Designing a minibinder against a Spirosomataceae response regulatory domain

The target is a response regulatory domain-containing protein from Spirosomataceae.

Target sequence: MKRVLIIDDEEDICILLQRYLSKNSMDVSYENTLTDGLTAIKRTKPDVVLLDNNLPDGLGINHINSIKTQFPEIKVYMISAYSSLQNEATQNGADRFIPKPFELSTIVNLIK

Starting binder: QRERERRERERRRERERERIEKIIRRAEWLFRLFIELVKAEFEESKDPESVEEFMEEFVEFFIRILRRFIERFIEFRRRERQ

Structure prediction before any mutation:
């Protein structure tokens, strides 16, 4: 069972993702801030992190490299409405870039 | 001067339209995701007790999403008055 951490300040998105992914045999938790998300990564070491870029306490893209350096086995999928960030996210070590708007089934297929 | 005032009104109307469109598109996206979840739930659950329990959660979740959409729209309208 894959463990998934969602880091996104939009509560409705987190709840929808958590419920859908859990129905697809995933263990899902979420945090609404970058600080809490980074703490959860260190504590639980999830298999996949779904990382939104625009967070109330910083930009997710600025932390991809440090997450991958400290925890190279963790898959980091960056989520953003700005597709122009895809090249920078990949350069920083993102395993996937997921544009907004997305469908829930797309996320399941990428994690599986 | 008159031309400048006309251009300023046009820019304000365009910005307002763009903001409203963003609010609508976000609400549409959230409802599409919600419908996707509902379909998955109905495809999996055939037990009457599970269906009843899901329907209760469905109503609560739907109302929560609707309230957040209304709050964003009200906040947008409040800022326009200033």
């Amino acid at each position: 069972m894959k463990r998934v951490l969602i880091i996104d300040d939009e509560e409705d998105i987190c709840i929808l993702l958590q419920r859908y992914l859990s129905k697809n045999s995933m263990d899902v938790s979420y945090e609404n801030t970058l600080t809490d998300g980074l703490t959860a990564i260190k504590r639980t070491k999830p298999d996949v992190v779904l990382l939104d870029n625009n967070l109330p306490d910083g930009l997710g893209i600025n932390h991809i490299n440090s997450i991958k350096t400290q925890f190279p086995e963790i898959k980091v999928y960056m989520i953003s409405a700005y597709s122009s960030l895809q090249n920078e996210a990949t350069q920083n070590g993102a395993d996937r870039f997921i544009p907004k708007p997305f469908e829930l089934s797309t996320i399941v297929n990428l994690i599986k | 001067q008159r031309e400048r005032e006309r251009r300023e009104r046009e820019r304000r109307r365009e910005r307002e339209r763009e903001r409203i469109e963003k609010i609508i598109r976000r609400a549409e996206w959230l409802f599409r995701l919600f419908i996707e979840l509902v379909k998955a739930e109905f495809e999996e659950s055939k037990d009457p007790e599970s269906v009843e329990e899901f329907m209760e959660e469905f109503v609560e979740f739907f109302i929560r999403i609707l309230r957040r959409f209304i709050e964003r729209f009200i906040e947008f309208r409040r800022r326009e008055r200033q």

All structures and binding changes here are computed predictions, not laboratory observations.

Q: Are valine in place of the binder's Leu30 and asparagine in place of its Glu36 bad news for predicted binding?

A: No, neither good nor bad, and the starting design remains the current lead. Val30 only grazes target Ile13, where leucine packed. Asn36 gives up the hydrogen bonds to target Leu104 and Ser105, but also removes a negative charge beside target Glu103, which now pairs with binder Arg32. These effects may cancel.

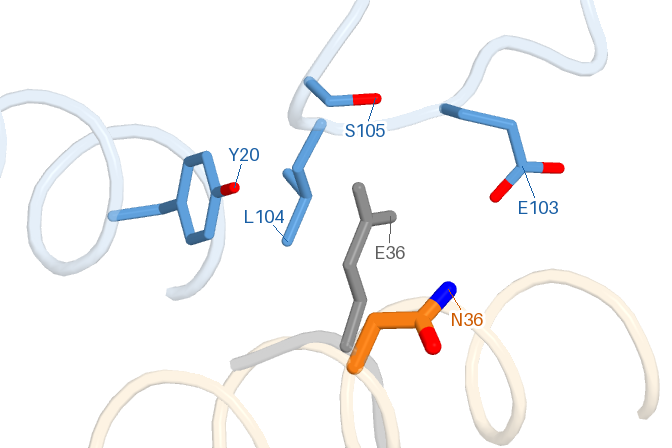
Asparagine in place of Glu36 near target Glu103, Leu104 and Ser105, with the old side chain gray, the new one orange and target residues blue. These views use one predicted model apiece and draw its polar contacts as dashes; a bond that most other predictions lack is treated as absent in the text.

Q: Would isoleucine in place of Leu33 and tyrosine in place of Leu37 leave modelled binding unaffected?

A: No, it would drop, and no reliable bound structure emerges. In the current lead, Leu33 lies against target Leu16, Phe102, Glu103 and Leu104, and Leu37 against target Arg19 and Tyr20. Earlier branching at 33 or a ring at 37 may spoil that fit.

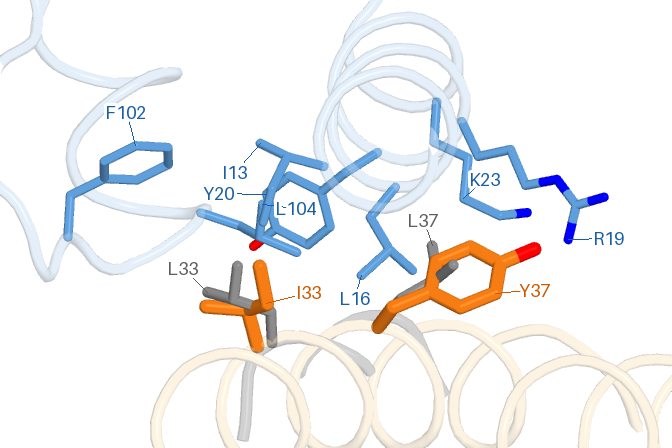
Isoleucine in place of Leu33 and tyrosine in place of Leu37, near target Leu16, Arg19, Tyr20 and Phe102.

Q: What verdict would you give valine in place of Trp29 with asparagine in place of Arg68?

A: Strongly unfavourable; predicted binding falls sharply and the binder's placement becomes uncertain. Trp29 covers target Ile13, Lys100, Pro101 and Phe102, probably more than valine can span. Neutral asparagine also cannot replace Arg68's salt bridge to target Asp12. Either loss could be responsible.

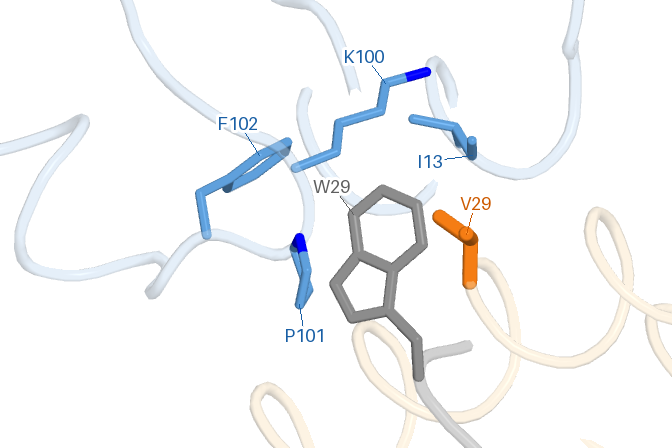
Valine in place of Trp29, near target Ile13, Lys100, Pro101 and Phe102.

Q: How would phenylalanine in place of both Leu37 and Ile65 change engagement with the target?

A: It weakens engagement in the model. Phe37 still meets target Arg19 and Tyr20, but Phe65 loses isoleucine's light touch on target Asp12, and binder Leu33 comes away from target Leu16. The larger rings may disturb the neighbouring packing.

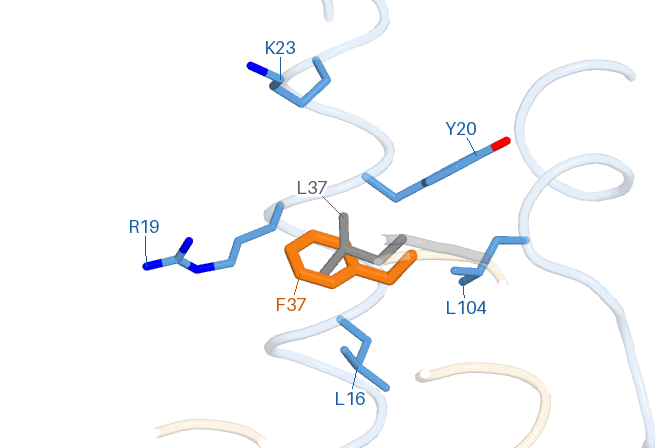
Phenylalanine in place of Leu37, near target Leu16, Arg19 and Tyr20.

Q: Would you expect isoleucine in place of Leu30 to help the binder engage the target?

A: Yes, it is predicted to help, and this variant becomes the current lead. Ile30 keeps the contact with target Ile13 and adds target Asp12. Its shape seems to suit this spot, which the shorter valine reached only faintly.

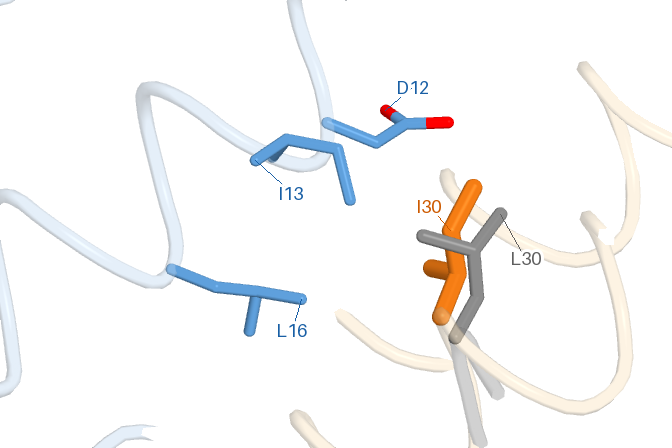
Isoleucine in place of Leu30, near target Asp12, Ile13 and Leu16.

Q: With arginine in place of Glu5 and phenylalanine in place of Trp29, how does modelled binding compare with the current lead?

A: It is tighter, and both mutations are carried forward. Phe29 covers the same target residues as tryptophan, so the lost hydrogen bond to the Phe102 backbone appears dispensable. Binder Leu33 trades target Glu103 for Ile13, and binder Glu41 gains a salt bridge to target Arg19. Position 5 makes no lasting contact either way, though this step cannot exclude a contribution from it.

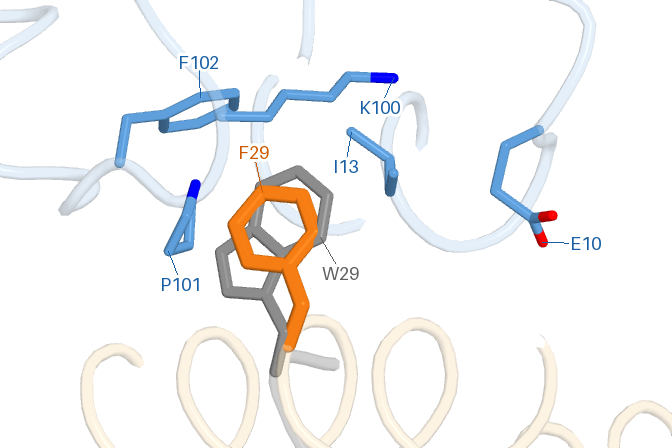
Phenylalanine in place of Trp29, near target Ile13, Lys100, Pro101 and Phe102.

Q: Are glutamine in place of Glu16 and lysine in place of Arg72 bad news for predicted binding?

A: No, it hardly moves, and neither is kept. Binder position 16 stays clear of the target. Lys72 loses arginine's salt bridge to target Glu10, and the bridge from binder Glu41 to target Arg19 also goes, suggesting that neither is essential.

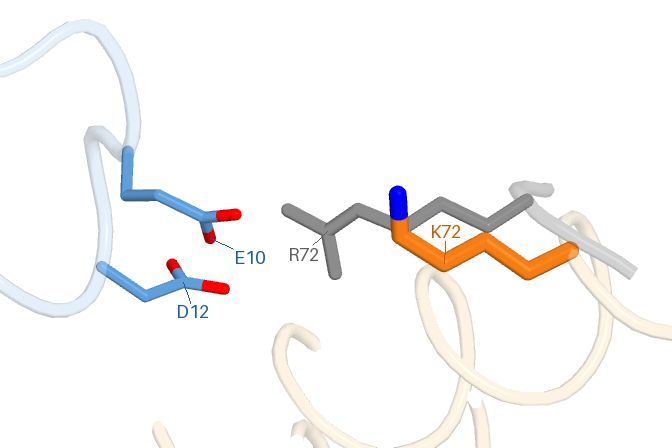
Lysine in place of Arg72, near target Glu10 and Asp12.

Q: Is it true that isoleucine in place of Arg32 and glutamate in place of Leu37 would leave predicted binding unaffected?

A: No, it would drop steeply, leaving no dependable bound structure. Arg32 only brushes target Pro101, so suspicion falls more on position 37. Glutamate there puts a charge where leucine packs against target Arg19 and Tyr20, and the nearby positive charge does not appear to compensate.

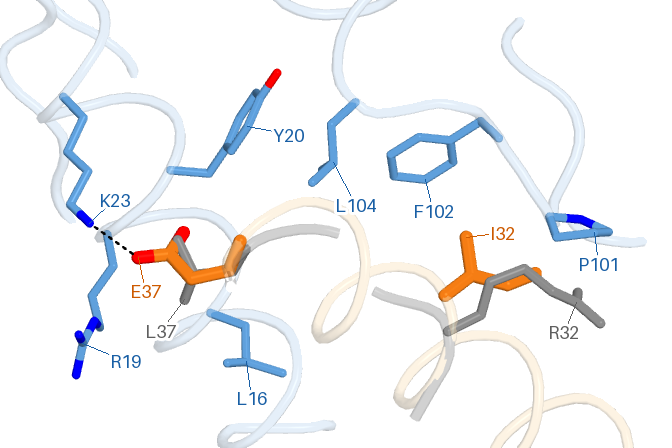
Glutamate in place of Leu37 and isoleucine in place of Arg32, near target Arg19, Tyr20 and Pro101.

Q: What is the verdict on phenylalanine in place of Leu33 with glutamate in place of Phe34?

A: Very unfavourable; computed binding goes far down, and the complex cannot be modelled with confidence. Both original residues rest on target Leu16, with Leu33 also meeting target Ile13, Phe102 and Leu104. A ring may crowd this hydrophobic patch, and burying glutamate against it is probably costly.

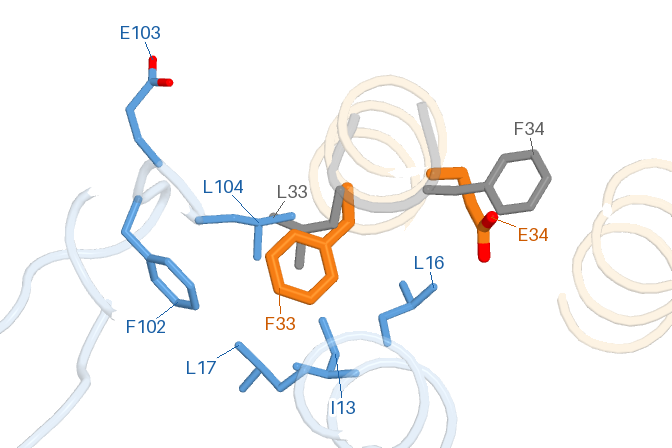
Phenylalanine in place of Leu33 and glutamate in place of Phe34, near target Ile13, Leu16, Phe102 and Leu104.

Q: How would histidine in place of Glu41 and tyrosine in place of Arg68 change engagement?

A: They are predicted to weaken it. His41 hydrogen-bonds to target Lys23 but loses the salt bridge to target Arg19. Tyr68 abandons the bridges to target Glu11 and Asp12, and binder Arg64 and Arg72 lose bridges to target Glu11 and Glu10 respectively. Giving up so much charge pairing plausibly explains the decline.

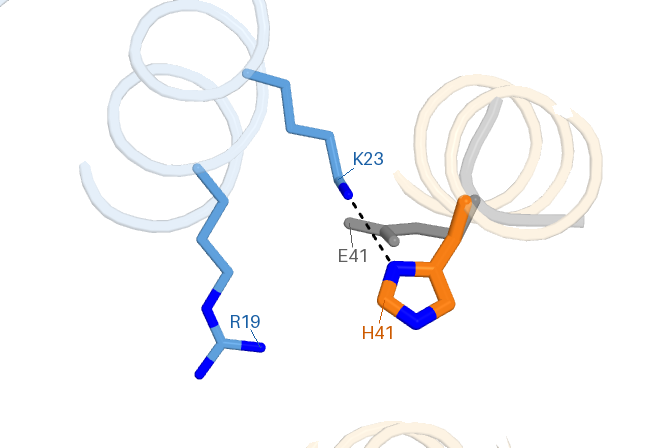
Histidine in place of Glu41, near target Arg19 and Lys23.

Q: Would you expect tyrosine in place of Arg26 and threonine in place of Leu33 to help?

A: No, they should hinder engagement severely, and the model finds no convincing placement. Tyrosine cannot reproduce Arg26's salt bridge to target Glu10. Small, polar threonine probably underfills the space among target Ile13, Leu16, Phe102 and Leu104.

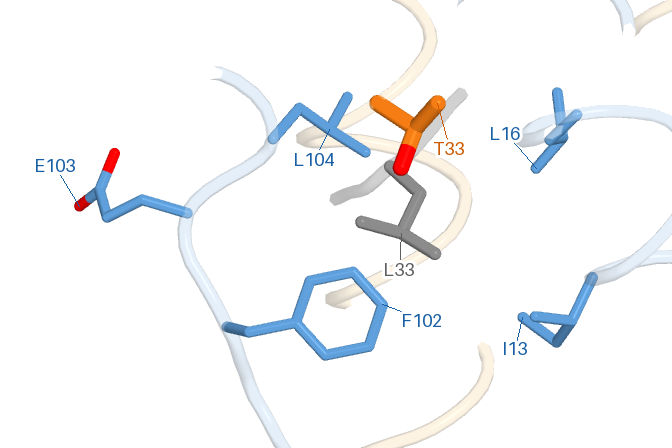
Threonine in place of Leu33, near target Ile13, Leu16, Phe102 and Leu104.

Q: With arginine in place of Glu36 and lysine in place of Arg64, how does predicted binding compare with the current lead?

A: It is much weaker. Arg36 forms a salt bridge to target Glu103 but forfeits the hydrogen bonds to target Leu104 and Ser105, while Lys64 loses the bridges to target Glu11 and Asp12. Asn36 shed those hydrogen bonds with little net effect, so arginine's bulk or charge, or the mutation at 64, may matter more.

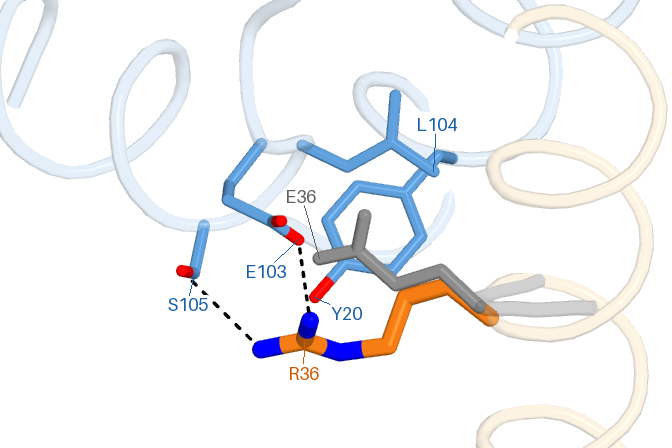
Arginine in place of Glu36, near target Glu103, Leu104 and Ser105.

Q: Is alanine in place of Arg81 bad news for modelled binding?

A: No, it makes little difference, and the current lead stands. This position, at the end of the binder's second helix, has no stable target contact with either side chain.

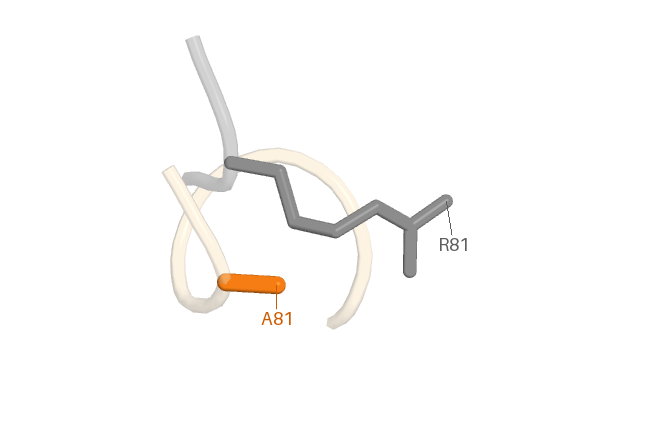
Alanine in place of Arg81, with no target residue close enough to draw.

Q: Would aspartate in place of Glu57 and asparagine in place of Ile65 leave predicted binding unaffected?

A: No, it would drop. Asp57 keeps the salt bridge to target Arg19, and Asn65 hydrogen-bonds to target Asp12. However, binder Leu33 parts from target Ile13, Phe61 shifts from target Ile15 to Asp12, and Arg64 loses target Glu11. The new polar contact may not repay the lost hydrophobic packing.

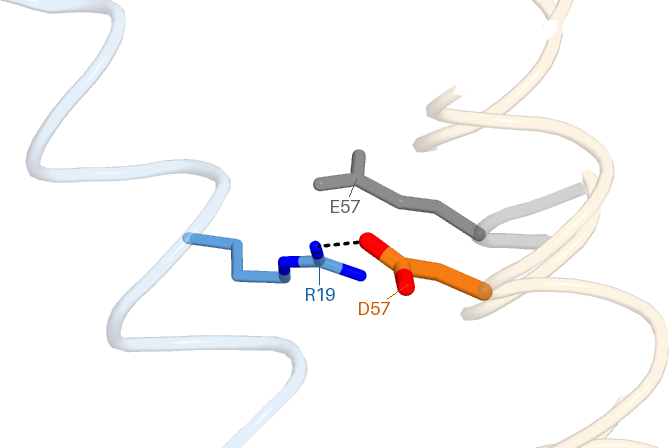
Aspartate in place of Glu57, near target Arg19.

Q: What verdict would you give glycine in place of Arg32 with methionine in place of Arg64?

A: Favourable; predicted binding goes up, and both join the current lead. Met64 exchanges salt bridges to target Glu11 and Asp12 for packing against Asp12 and Ile15, which may suit a flexible nonpolar chain. Gly32 gives up only a faint touch on target Pro101. Their separate contributions are unknown.

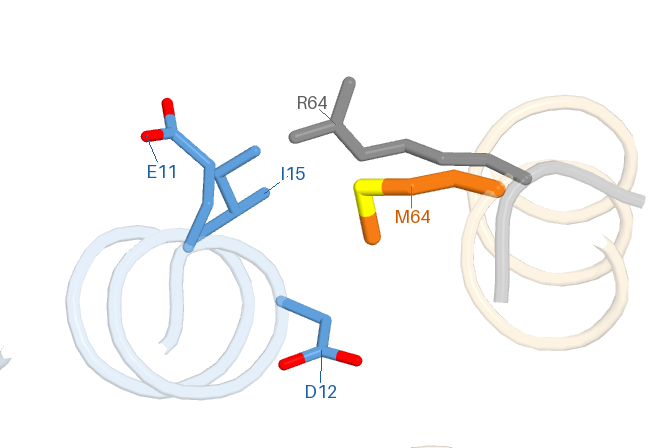
Methionine in place of Arg64, near target Glu11, Asp12 and Ile15.

Q: How would tyrosine in place of both Leu37 and Arg72 change engagement?

A: It weakens computed engagement greatly. Tyr37 adds target Leu16 to its contacts with Arg19 and Tyr20, yet binder Glu41 and Glu44 lose their salt bridges to target Arg19 and Lys23 respectively. Position 72 has no settled contact before or after. As in earlier steps, a ring at 37 may be too bulky.

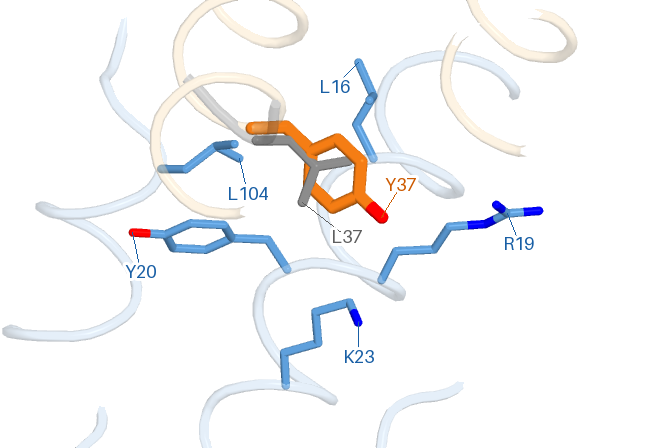
Tyrosine in place of Leu37, near target Leu16, Arg19, Tyr20 and Lys23.

Q: Would you expect leucine in place of both Phe58 and Phe61 to help?

A: Yes, the model says it should, and both are kept. Leu61 retains target Ile15 and Leu16 while releasing Arg19, and position 58 still only skims Arg19. Binder Met64 loses its packing, but Leu33, Ala40 and Glu41 gain contact with target Leu16, Tyr20 and Lys23 respectively. Smaller side chains on the second helix may let the first sit closer.

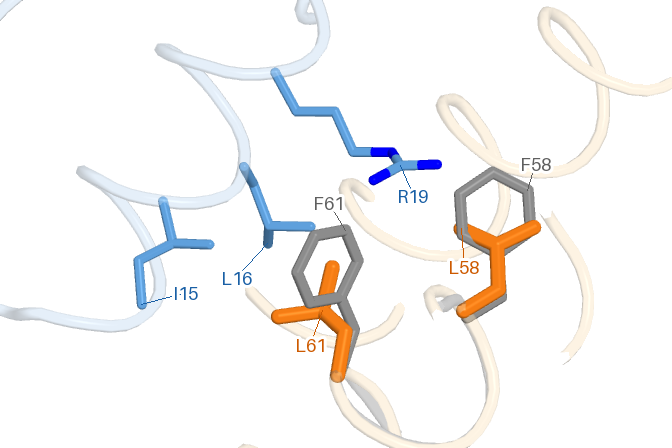
Leucine in place of Phe58 and Phe61, near target Ile15, Leu16 and Arg19.

This design is the best overall, with a confidently modelled interface and far better predicted binding than the start. It carries Arg5, Phe29, Ile30, Gly32, Leu58, Leu61 and Met64.

Final binder: QRERRRRERERRRERERERIEKIIRRAEFIFGLFIELVKAEFEESKDPESVEEFMEELVELFIMILRRFIERFIEFRRRERQ

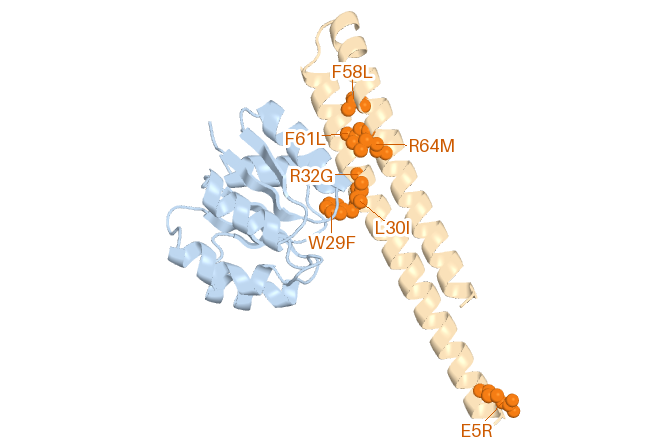
The final complex, with the target pale blue, the binder pale orange and side chains that differ from the start as orange spheres.

Q: What does this target want from a binder?

A: The predictions favor a closely fitted hydrophobic centre. On the binder's first helix, that means phenylalanine at 29 against target Ile13 and Lys100 to Phe102, isoleucine at 30 against Asp12 and Ile13, leucine at 33 against Leu16, Phe102 and Leu104, phenylalanine at 34 against Leu16, and leucine at 37 against Arg19 and Tyr20. On the second helix, Leu61 meets target Ile15 and Leu16, and Ile65 meets Asp12 and Leu16.

Around this centre they favor complementary charges: binder Arg26 and Arg68 for target Glu10 and Asp12, Glu41 and Glu57 for target Arg19, and Glu44 for target Lys23. Binder Glu36 hydrogen-bonds to target Leu104 and Ser105, and position 64 can be nonpolar.

They argue against replacing the binder's Leu33 or Arg68, and against valine at 29, glutamate at 34, arginine at 36, a ring or glutamate at 37, and phenylalanine or asparagine at 65. Each warning comes from paired mutations, so the blame on any single residue remains an inference.